Researcher: A leucine on one helix of our target, a DsrE family protein, sits amid a cluster of hydrophobic side chains from a nanobody designed against it.

The target sequence is: MSSKLLVIIASGERETARTGLMYARNALRNGWMEDVKVVFFGPSESLVVEDDEVAGMARDVALAGESFACKAISDREGLSEGIGRLGVKVEYVGSIISNLIKDGYAPMVW

The starting nanobody is: DVQLQESGGGLVQAGGSLRLSCAASGSTSSIIIMGWWRQAPGKEREFVARINRGGFTGLADSVKGRFTISIDSAENTLALQMNRLKPEDTAVYYCFALDDDVYWGQGTQVTVSS

A model of the two together, with the target as the first chain:
Amino acid sequence: MSSKLLVIIASGERETARTGLMYARNALRNGWMEDVKVVFFGPSESLVVEDDEVAGMARDVALAGESFACKAISDREGLSEGIGRLGVKVEYVGSIISNLIKDGYAPMVW
Amino acid sequence: DVQLQESGGGLVQAGGSLRLSCAASGSTSSIIIMGWWRQAPGKEREFVARINRGGFTGLADSVKGRFTISIDSAENTLALQMNRLKPEDTAVYYCFALDDDVYWGQGTQVTVSS
């Protein structure tokens, strides 16, 4: 059973995104999982820049691990600088997600 | 409050090694994560490595296989062993510690020449 977690935050719905980020943050901080990677992929990329609480949670998660946001969406929407300031890497995430799953990260989507 | 002091930075040729240290003092018993971030000139800070109380480590993909993070809990000293250094590893390296708050060191310069 995998002890490595890939948390994909896709939703632009604030409470859904918050819940996923809360779990990711706690799993990292409490050592519940060997590693947690977080990827923002979808409407969440606007939300994470626009909502101060979600931004703060994203910063907290990015502090203790690698976090990514989709470059195609972030660049198109003009969000890349704001996302980068949270400590989140703006990258093309398709291959990143695929390689993490191949490396045994258990995926979950919020 | 937690105070962090880094040491071990410097100039090294590509392919070389450095060992960074970070000594934690003050209210250290509640620290749950320690680690390293780095900032290259003109770039955002990026995650390098962390270690939690359970001893689980996480490293950025760009440094996996080259860097090792460890902690001497008796000395409250975090170490980052950096091997096979590349020019792109040139940055100011910052130690961090996390309890309910985040604490940062002053940073130590690592310069890797080609």

How does the rest of the interface look?

Modeller: Every structure and every verdict on binding here is computed, not measured. Numbering runs sequentially along each chain, with no antibody scheme. That leucine is the target's Leu63, contacted by the nanobody's Trp37, Phe96, Leu98, Val102 and Trp104. CDR1 lies against the target's Arg29, and CDR2 reaches its Gly31, Glu34, Asp35 and Ala64.

Researcher: The mutations are all in the nanobody, and each candidate is compared with the working design, the best so far. What about isoleucine 33 to leucine? Ile33, in CDR1, rests against the target's Arg29 and Ala64.

Modeller: That is predicted to weaken binding, and no reliable pose emerges. The two side chains are isomers, so isoleucine's branch near the backbone may matter for the fit.

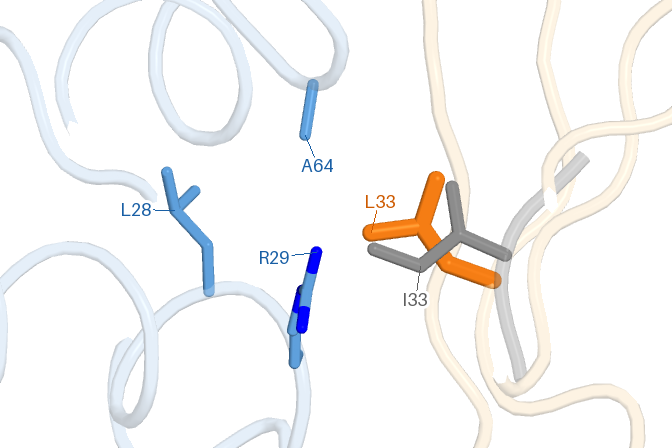
Isoleucine 33 to leucine beside the target's Leu28, Arg29 and Ala64, with the old side chain gray, the new one orange and target residues blue. The close-ups each come from a single predicted structure, whose polar contacts are dashed; the text goes by what most predictions agree on, which may be fewer bonds.

Researcher: And phenylalanine 96 to tyrosine, where the CDR3 ring lies on the target's Leu63?

Modeller: The candidate ranks far lower and cannot be placed with confidence. The added hydroxyl is probably awkward to accommodate in this hydrophobic cluster.

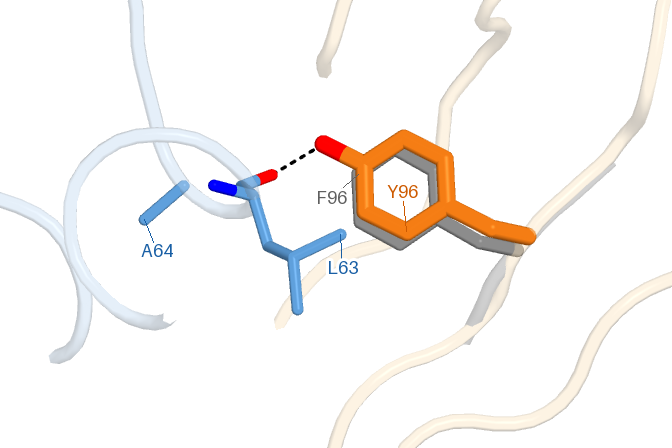
Phenylalanine 96 to tyrosine, with the target's Leu63 and Ala64.

Researcher: Asn52, in CDR2, only grazes the target's Leu28 and Gly31. What does asparagine 52 to phenylalanine do?

Modeller: By the model, it makes the nanobody much less likely to bind. There is no dependable pose to inspect, but the gap may be too small for a ring.

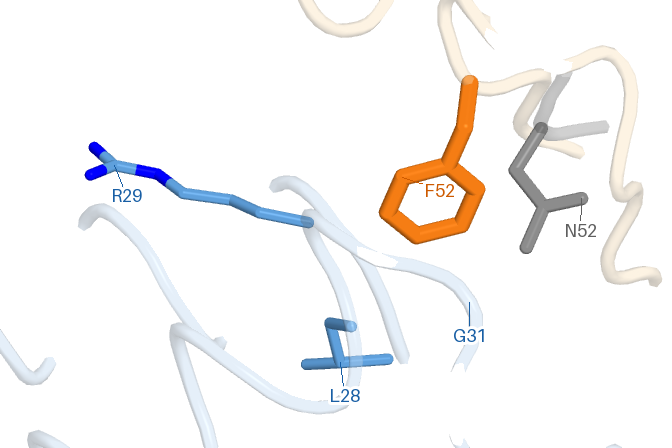
Asparagine 52 to phenylalanine, with the target's Leu28, Arg29 and Gly31.

Researcher: Take asparagine 52 to arginine together with leucine 98 to lysine. Leu98, in CDR3, touches the target's Arg29 and Leu63.

Modeller: The pair is predicted to destabilize the complex severely, leaving its geometry uncertain. Arginine may crowd position 52, and lysine would put a positive charge near the target's Arg29, but their effects can't be separated.

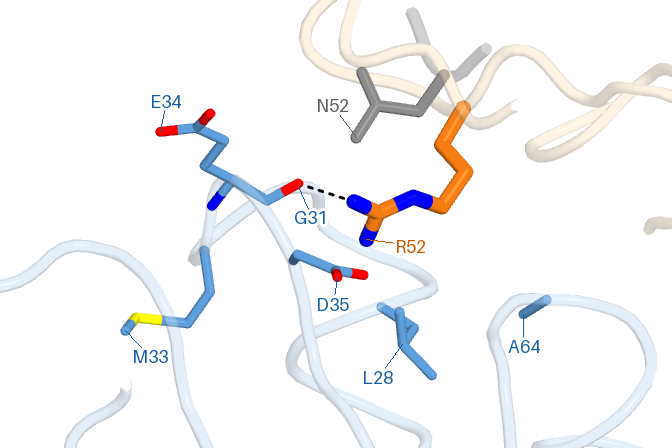
Asparagine 52 to arginine, with target residues including Leu28, Gly31, Glu34 and Asp35.

Researcher: How about phenylalanine 56 to isoleucine? That CDR2 ring covers the target's Gly31 and Glu34.

Modeller: It ranks lower, with no trustworthy pose. A flat ring may cover this loop better than a branched chain can.

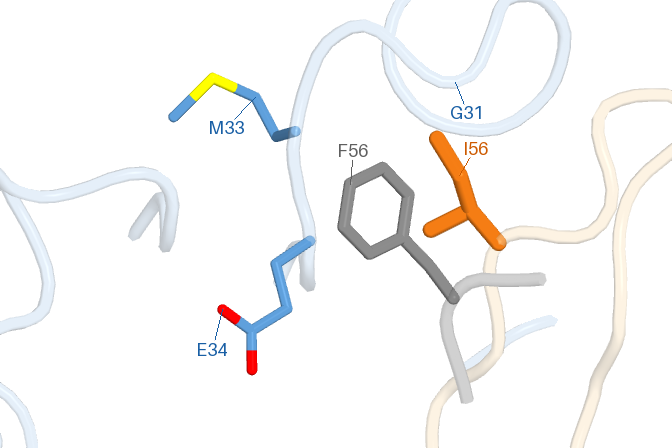
Phenylalanine 56 to isoleucine, with the target's Gly31, Met33 and Glu34.

Researcher: Now isoleucine 32 to valine with glycine 54 to lysine. Ile32, in CDR1, leans on the target's Arg29, while Gly54, in CDR2, has no consistent contact.

Modeller: The modelled interface improves, and this becomes the working design. Val32 still touches Arg29, and Lys54 hydrogen-bonds to the target's Gly31 backbone. The nanobody's Ile33 leaves Arg29, its Phe56 leaves Gly31, and its Asp61 no longer sits close to the like charge of the target's Glu66. The new hydrogen bond is a plausible cause, though neither mutation is seen alone.

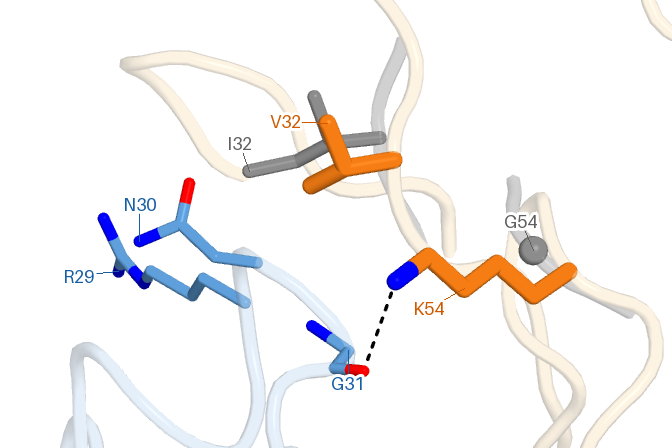
Isoleucine 32 to valine and glycine 54 to lysine, with the target's Arg29, Asn30 and Gly31.

Researcher: Phe56 now lies on the target's Met33 and Glu34. What happens with phenylalanine 56 to tyrosine?

Modeller: Predicted binding is essentially unchanged, so the working design keeps phenylalanine. Tyrosine covers the same residues, suggesting that the ring does the work and the hydroxyl adds little.

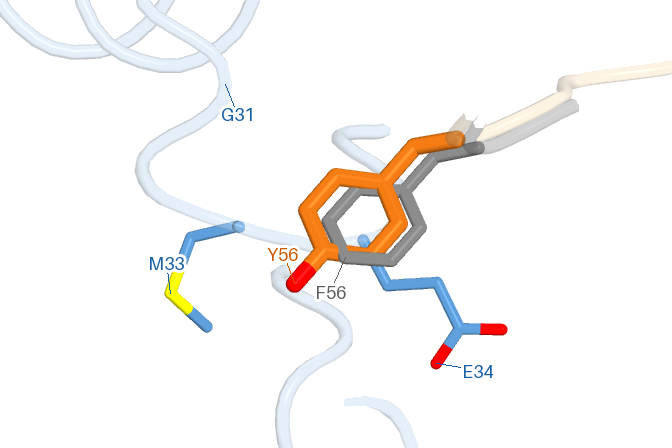
Phenylalanine 56 to tyrosine, with the target's Gly31, Met33 and Glu34.

Researcher: Consider arginine 50 to threonine. Arg50, in CDR2, forms a salt bridge with the target's Asp35, lies against its Ala64 and hydrogen-bonds to that alanine's backbone.

Modeller: This is predicted to weaken binding drastically, and the model finds no convincing arrangement. Threonine is short and neutral, so it presumably cannot span those partners or complement the aspartate's charge.

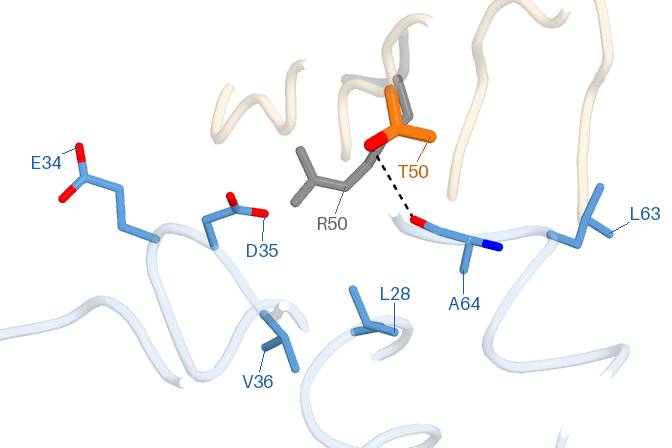
Arginine 50 to threonine, with target residues including Leu28, Asp35 and Ala64.

Researcher: And leucine 98 to isoleucine, at the position touching the target's Arg29 and Leu63?

Modeller: That candidate is more likely to bind, by the model, and is carried forward. Ile98 keeps Leu63 but lets go of Arg29, which the nanobody's Ile33 touches again. The different branching may let neighbouring side chains settle better, although the contacts alone don't explain the gain.

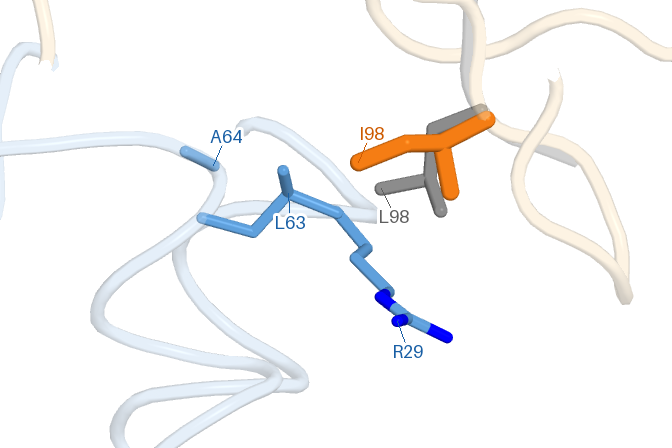
Leucine 98 to isoleucine, with the target's Arg29, Leu63 and Ala64.

Researcher: Val102, in CDR3, also meets the target's Leu63. What about valine 102 to leucine?

Modeller: The modelled interface deteriorates. Leu102 still touches Leu63, so the contacts give no clear reason. Perhaps the longer chain fits the cluster less neatly.

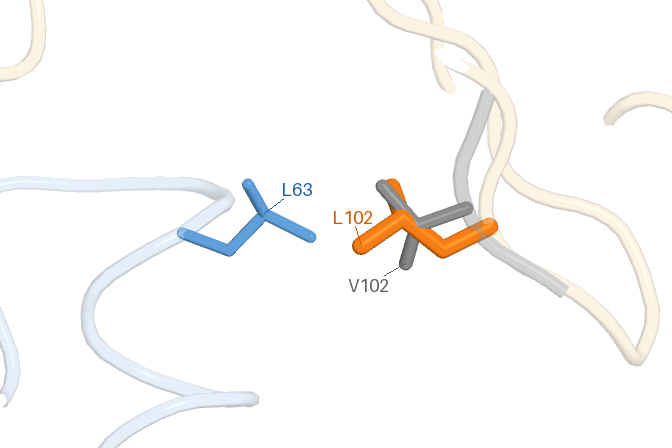
Valine 102 to leucine, with the target's Leu63.

Researcher: Suppose we combine arginine 50 to tyrosine with asparagine 52 to glutamine. Arg50 engages the target's Asp35 and Ala64, and Asn52 skims its Leu28 and Gly31.

Modeller: Together they rank far lower, and the pose is unresolved. Tyrosine cannot form the salt bridge, which could be explanation enough, but glutamine may contribute.

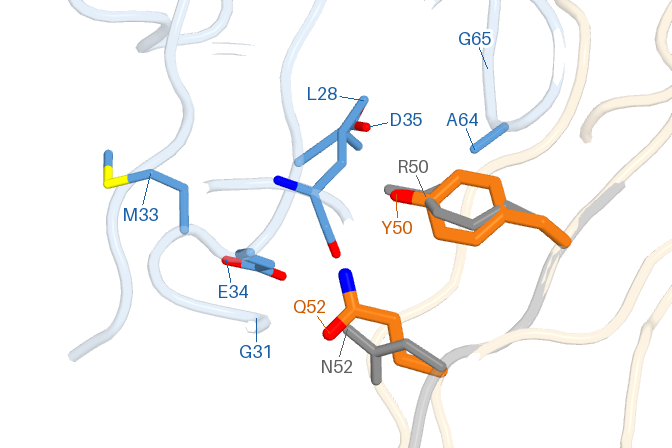
Arginine 50 to tyrosine and asparagine 52 to glutamine, laid onto the earlier design's pose near the target's Leu28, Gly31, Asp35 and Ala64.

Researcher: Does phenylalanine 96 to tyrosine behave differently in the current working design? Phe96 is still on the target's Leu63.

Modeller: It is again predicted to destabilize the complex, though less severely. Tyr96 touches Leu63 and hydrogen-bonds to its backbone, while the nanobody's Trp37 loses its own bond to that backbone. The nanobody's Ile33 gains the target's Ala64, but its Phe47 loses that alanine and its Ala60 loses the target's Glu66. The hydroxyl seems to displace an existing hydrogen bond and unsettle the framework's packing.

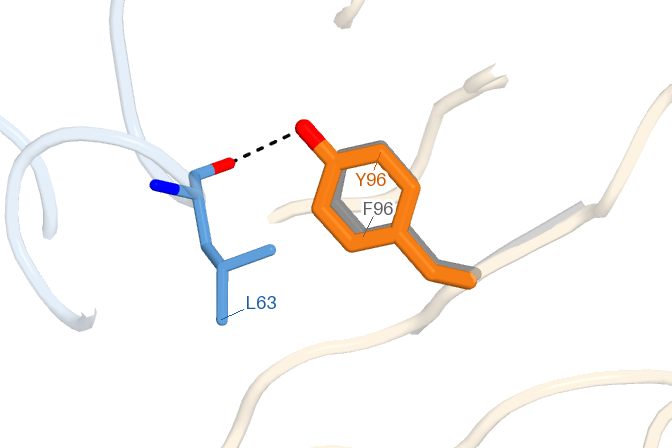
Phenylalanine 96 to tyrosine, with the target's Leu63.

Researcher: What of asparagine 52 to threonine, given asparagine's faint contact with the target's Leu28 and Gly31?

Modeller: This one is predicted to strengthen binding, and it joins the working design. Thr52 sits against Leu28, the nanobody's Ile33 and Arg50 now reach that leucine too, and Ile33 adds the target's Ala64. Threonine's compact shape and methyl group probably suit a tight, hydrophobic spot.

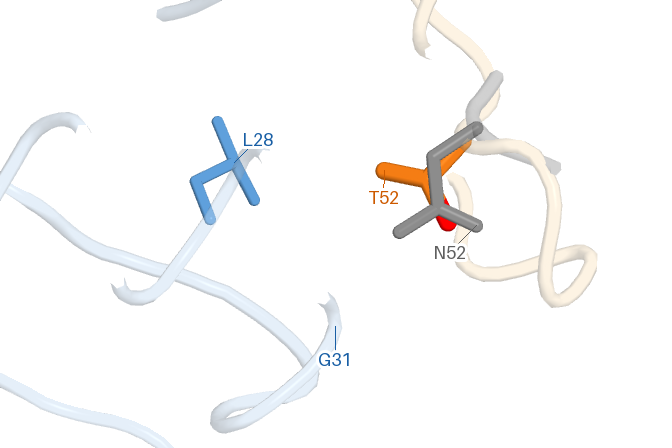
Asparagine 52 to threonine, with the target's Leu28 and Gly31.

Researcher: And if the ring on the target's Leu63 is replaced, phenylalanine 96 to valine?

Modeller: The model rates it less likely to bind. Val96 makes no lasting target contact, and the nanobody's Ile33 loses the target's Ala64. Its Trp37 picks up the target's Ala62, and its Asp99 makes a backbone hydrogen bond to the target's Arg29, apparently without compensating. Valine is probably too short to reach Leu63.

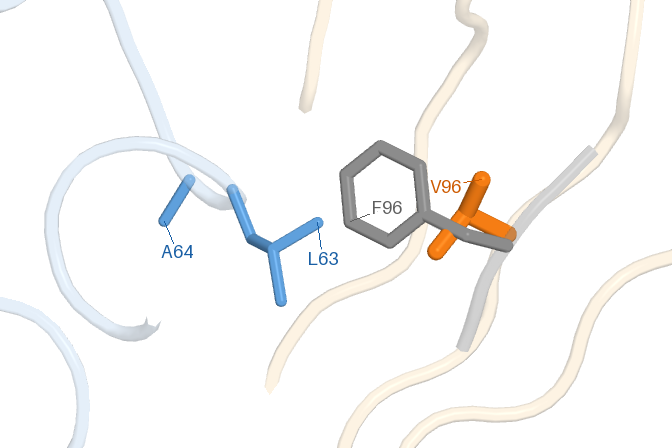
Phenylalanine 96 to valine, with the target's Leu63 and Ala64.

Researcher: Val32 rests on the target's Arg29. How does valine 32 to leucine fare?

Modeller: It ranks about level, and valine stays. Leu32 only brushes Arg29, and the nanobody's Thr52 loses the target's Leu28. Position 32 seems fairly tolerant of different aliphatic side chains.

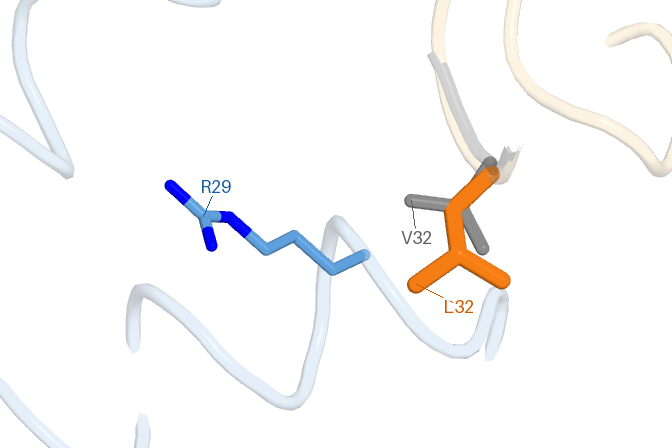
Valine 32 to leucine, with the target's Arg29.

Researcher: Take arginine 50 to histidine with valine 102 to tyrosine. Arg50 contacts the target's Leu28, Asp35 and Ala64, and Val102 its Leu63.

Modeller: The modelled interface deteriorates sharply, with no credible pose. Histidine is shorter than arginine and mostly uncharged, while tyrosine may overfill the space beside Leu63. Either or both could be responsible.

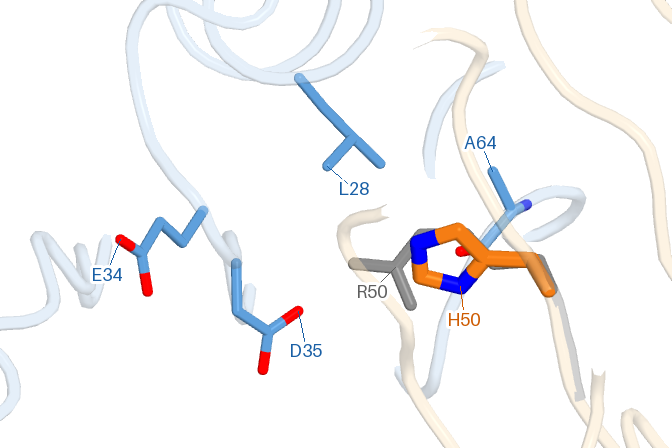
Arginine 50 to histidine, laid onto the earlier design's pose near the target's Leu28, Glu34, Asp35 and Ala64.

Researcher: What does phenylalanine 56 to isoleucine do in this working design, with the ring on the target's Met33 and Glu34?

Modeller: Here it is predicted to weaken binding greatly. Ile56 keeps Glu34 but not Met33. The nanobody's Arg50 and Thr52 both lose the target's Leu28, and its Lys54 loses the hydrogen bond to the target's Gly31. The ring may help seat the whole of CDR2.

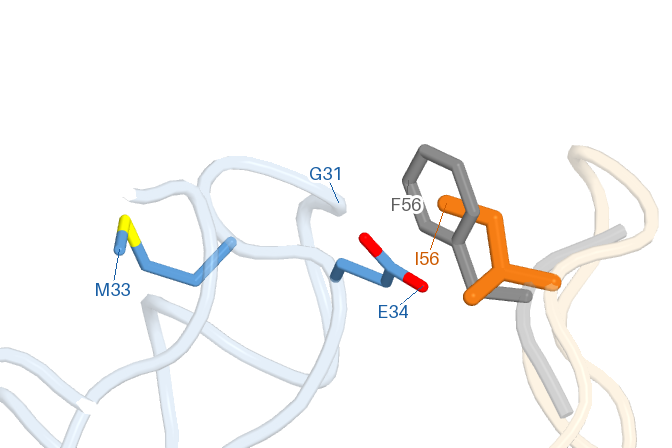
Phenylalanine 56 to isoleucine, with the target's Gly31, Met33 and Glu34.

Researcher: And phenylalanine 56 to glutamate, against that same Met33 and Glu34?

Modeller: That ranks far below the working design. Glu56 touches only the target's Glu34, and the nanobody's Thr52 comes off the target's Leu28. Losing the ring probably hurts, and an acid beside another acid may add repulsion.

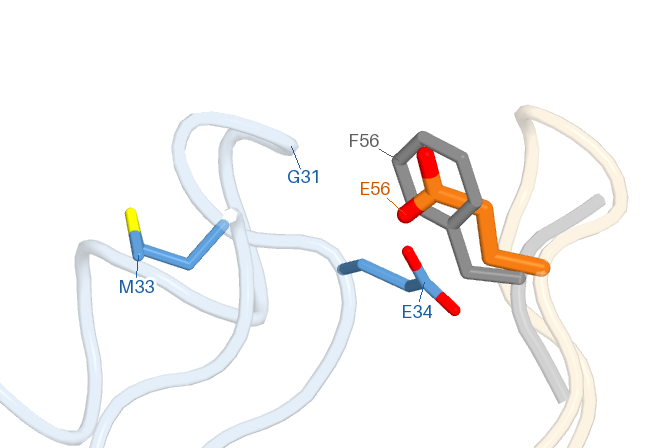
Phenylalanine 56 to glutamate, with the target's Gly31, Met33 and Glu34.

Researcher: Thr52 sits on the target's Leu28. What about threonine 52 to arginine?

Modeller: The complex is predicted to be strongly destabilized, and no firm pose remains. As with phenylalanine at this position, the side chain is probably too large for the space.

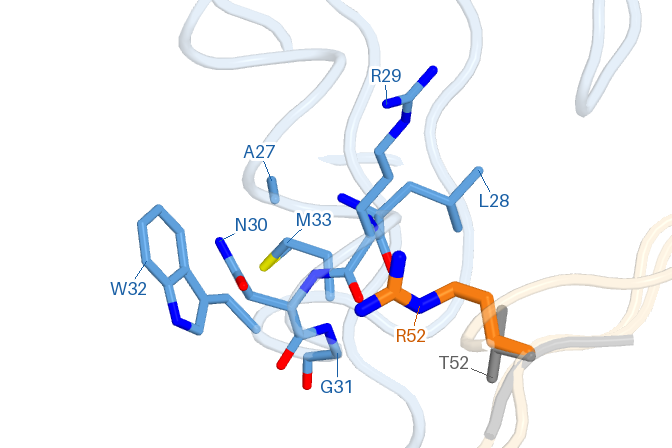
Threonine 52 to arginine, laid onto the earlier design's pose near target residues including Leu28, Arg29, Gly31 and Met33.

Researcher: Which design is best overall?

Modeller: The one carrying isoleucine 32 to valine, asparagine 52 to threonine, glycine 54 to lysine and leucine 98 to isoleucine. It ranks far above the start, and its predicted interface is confident.

Its sequence is: DVQLQESGGGLVQAGGSLRLSCAASGSTSSIVIMGWWRQAPGKEREFVARITRKGFTGLADSVKGRFTISIDSAENTLALQMNRLKPEDTAVYYCFAIDDDVYWGQGTQVTVSS

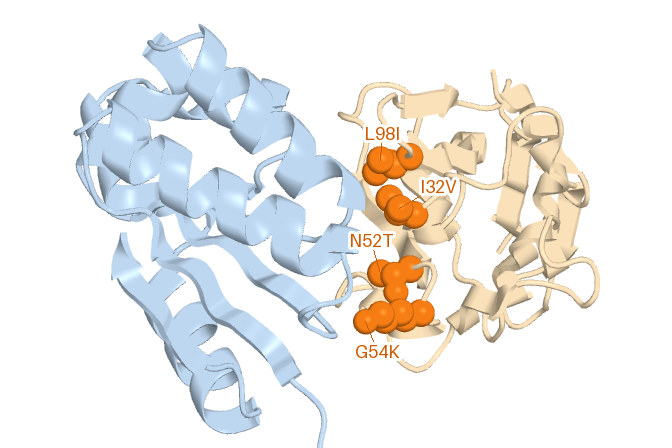
The whole final complex, with the target pale blue, the nanobody pale orange and the side chains that differ from the start as orange spheres.

Researcher: So what does this target want from a binder?

Modeller: The predictions favor a close hydrophobic fit around the target's Leu63, made by the nanobody's Phe96, Ile98 and Val102 with the framework's Trp37 and Trp104. The framework also meets the target's Ala64 to Glu66 through Phe47, Ala60 and Asp61.

In CDR2, they favor arginine at 50 to bridge the target's Asp35 and Ala64 backbone, compact threonine at 52 against its Leu28, and an aromatic ring at 56 over its Met33 and Glu34. Lys54 reaches the target's Gly31 backbone, though its benefit is seen only alongside Val32. In CDR1, isoleucine is preferred to leucine at 33, while 32 is more forgiving.

They argue against replacing Arg50, adding bulk at 52 or 102, removing the ring at 56, and either shrinking the ring at 96 or giving it a hydroxyl. Whether any of these designs really binds remains unknown.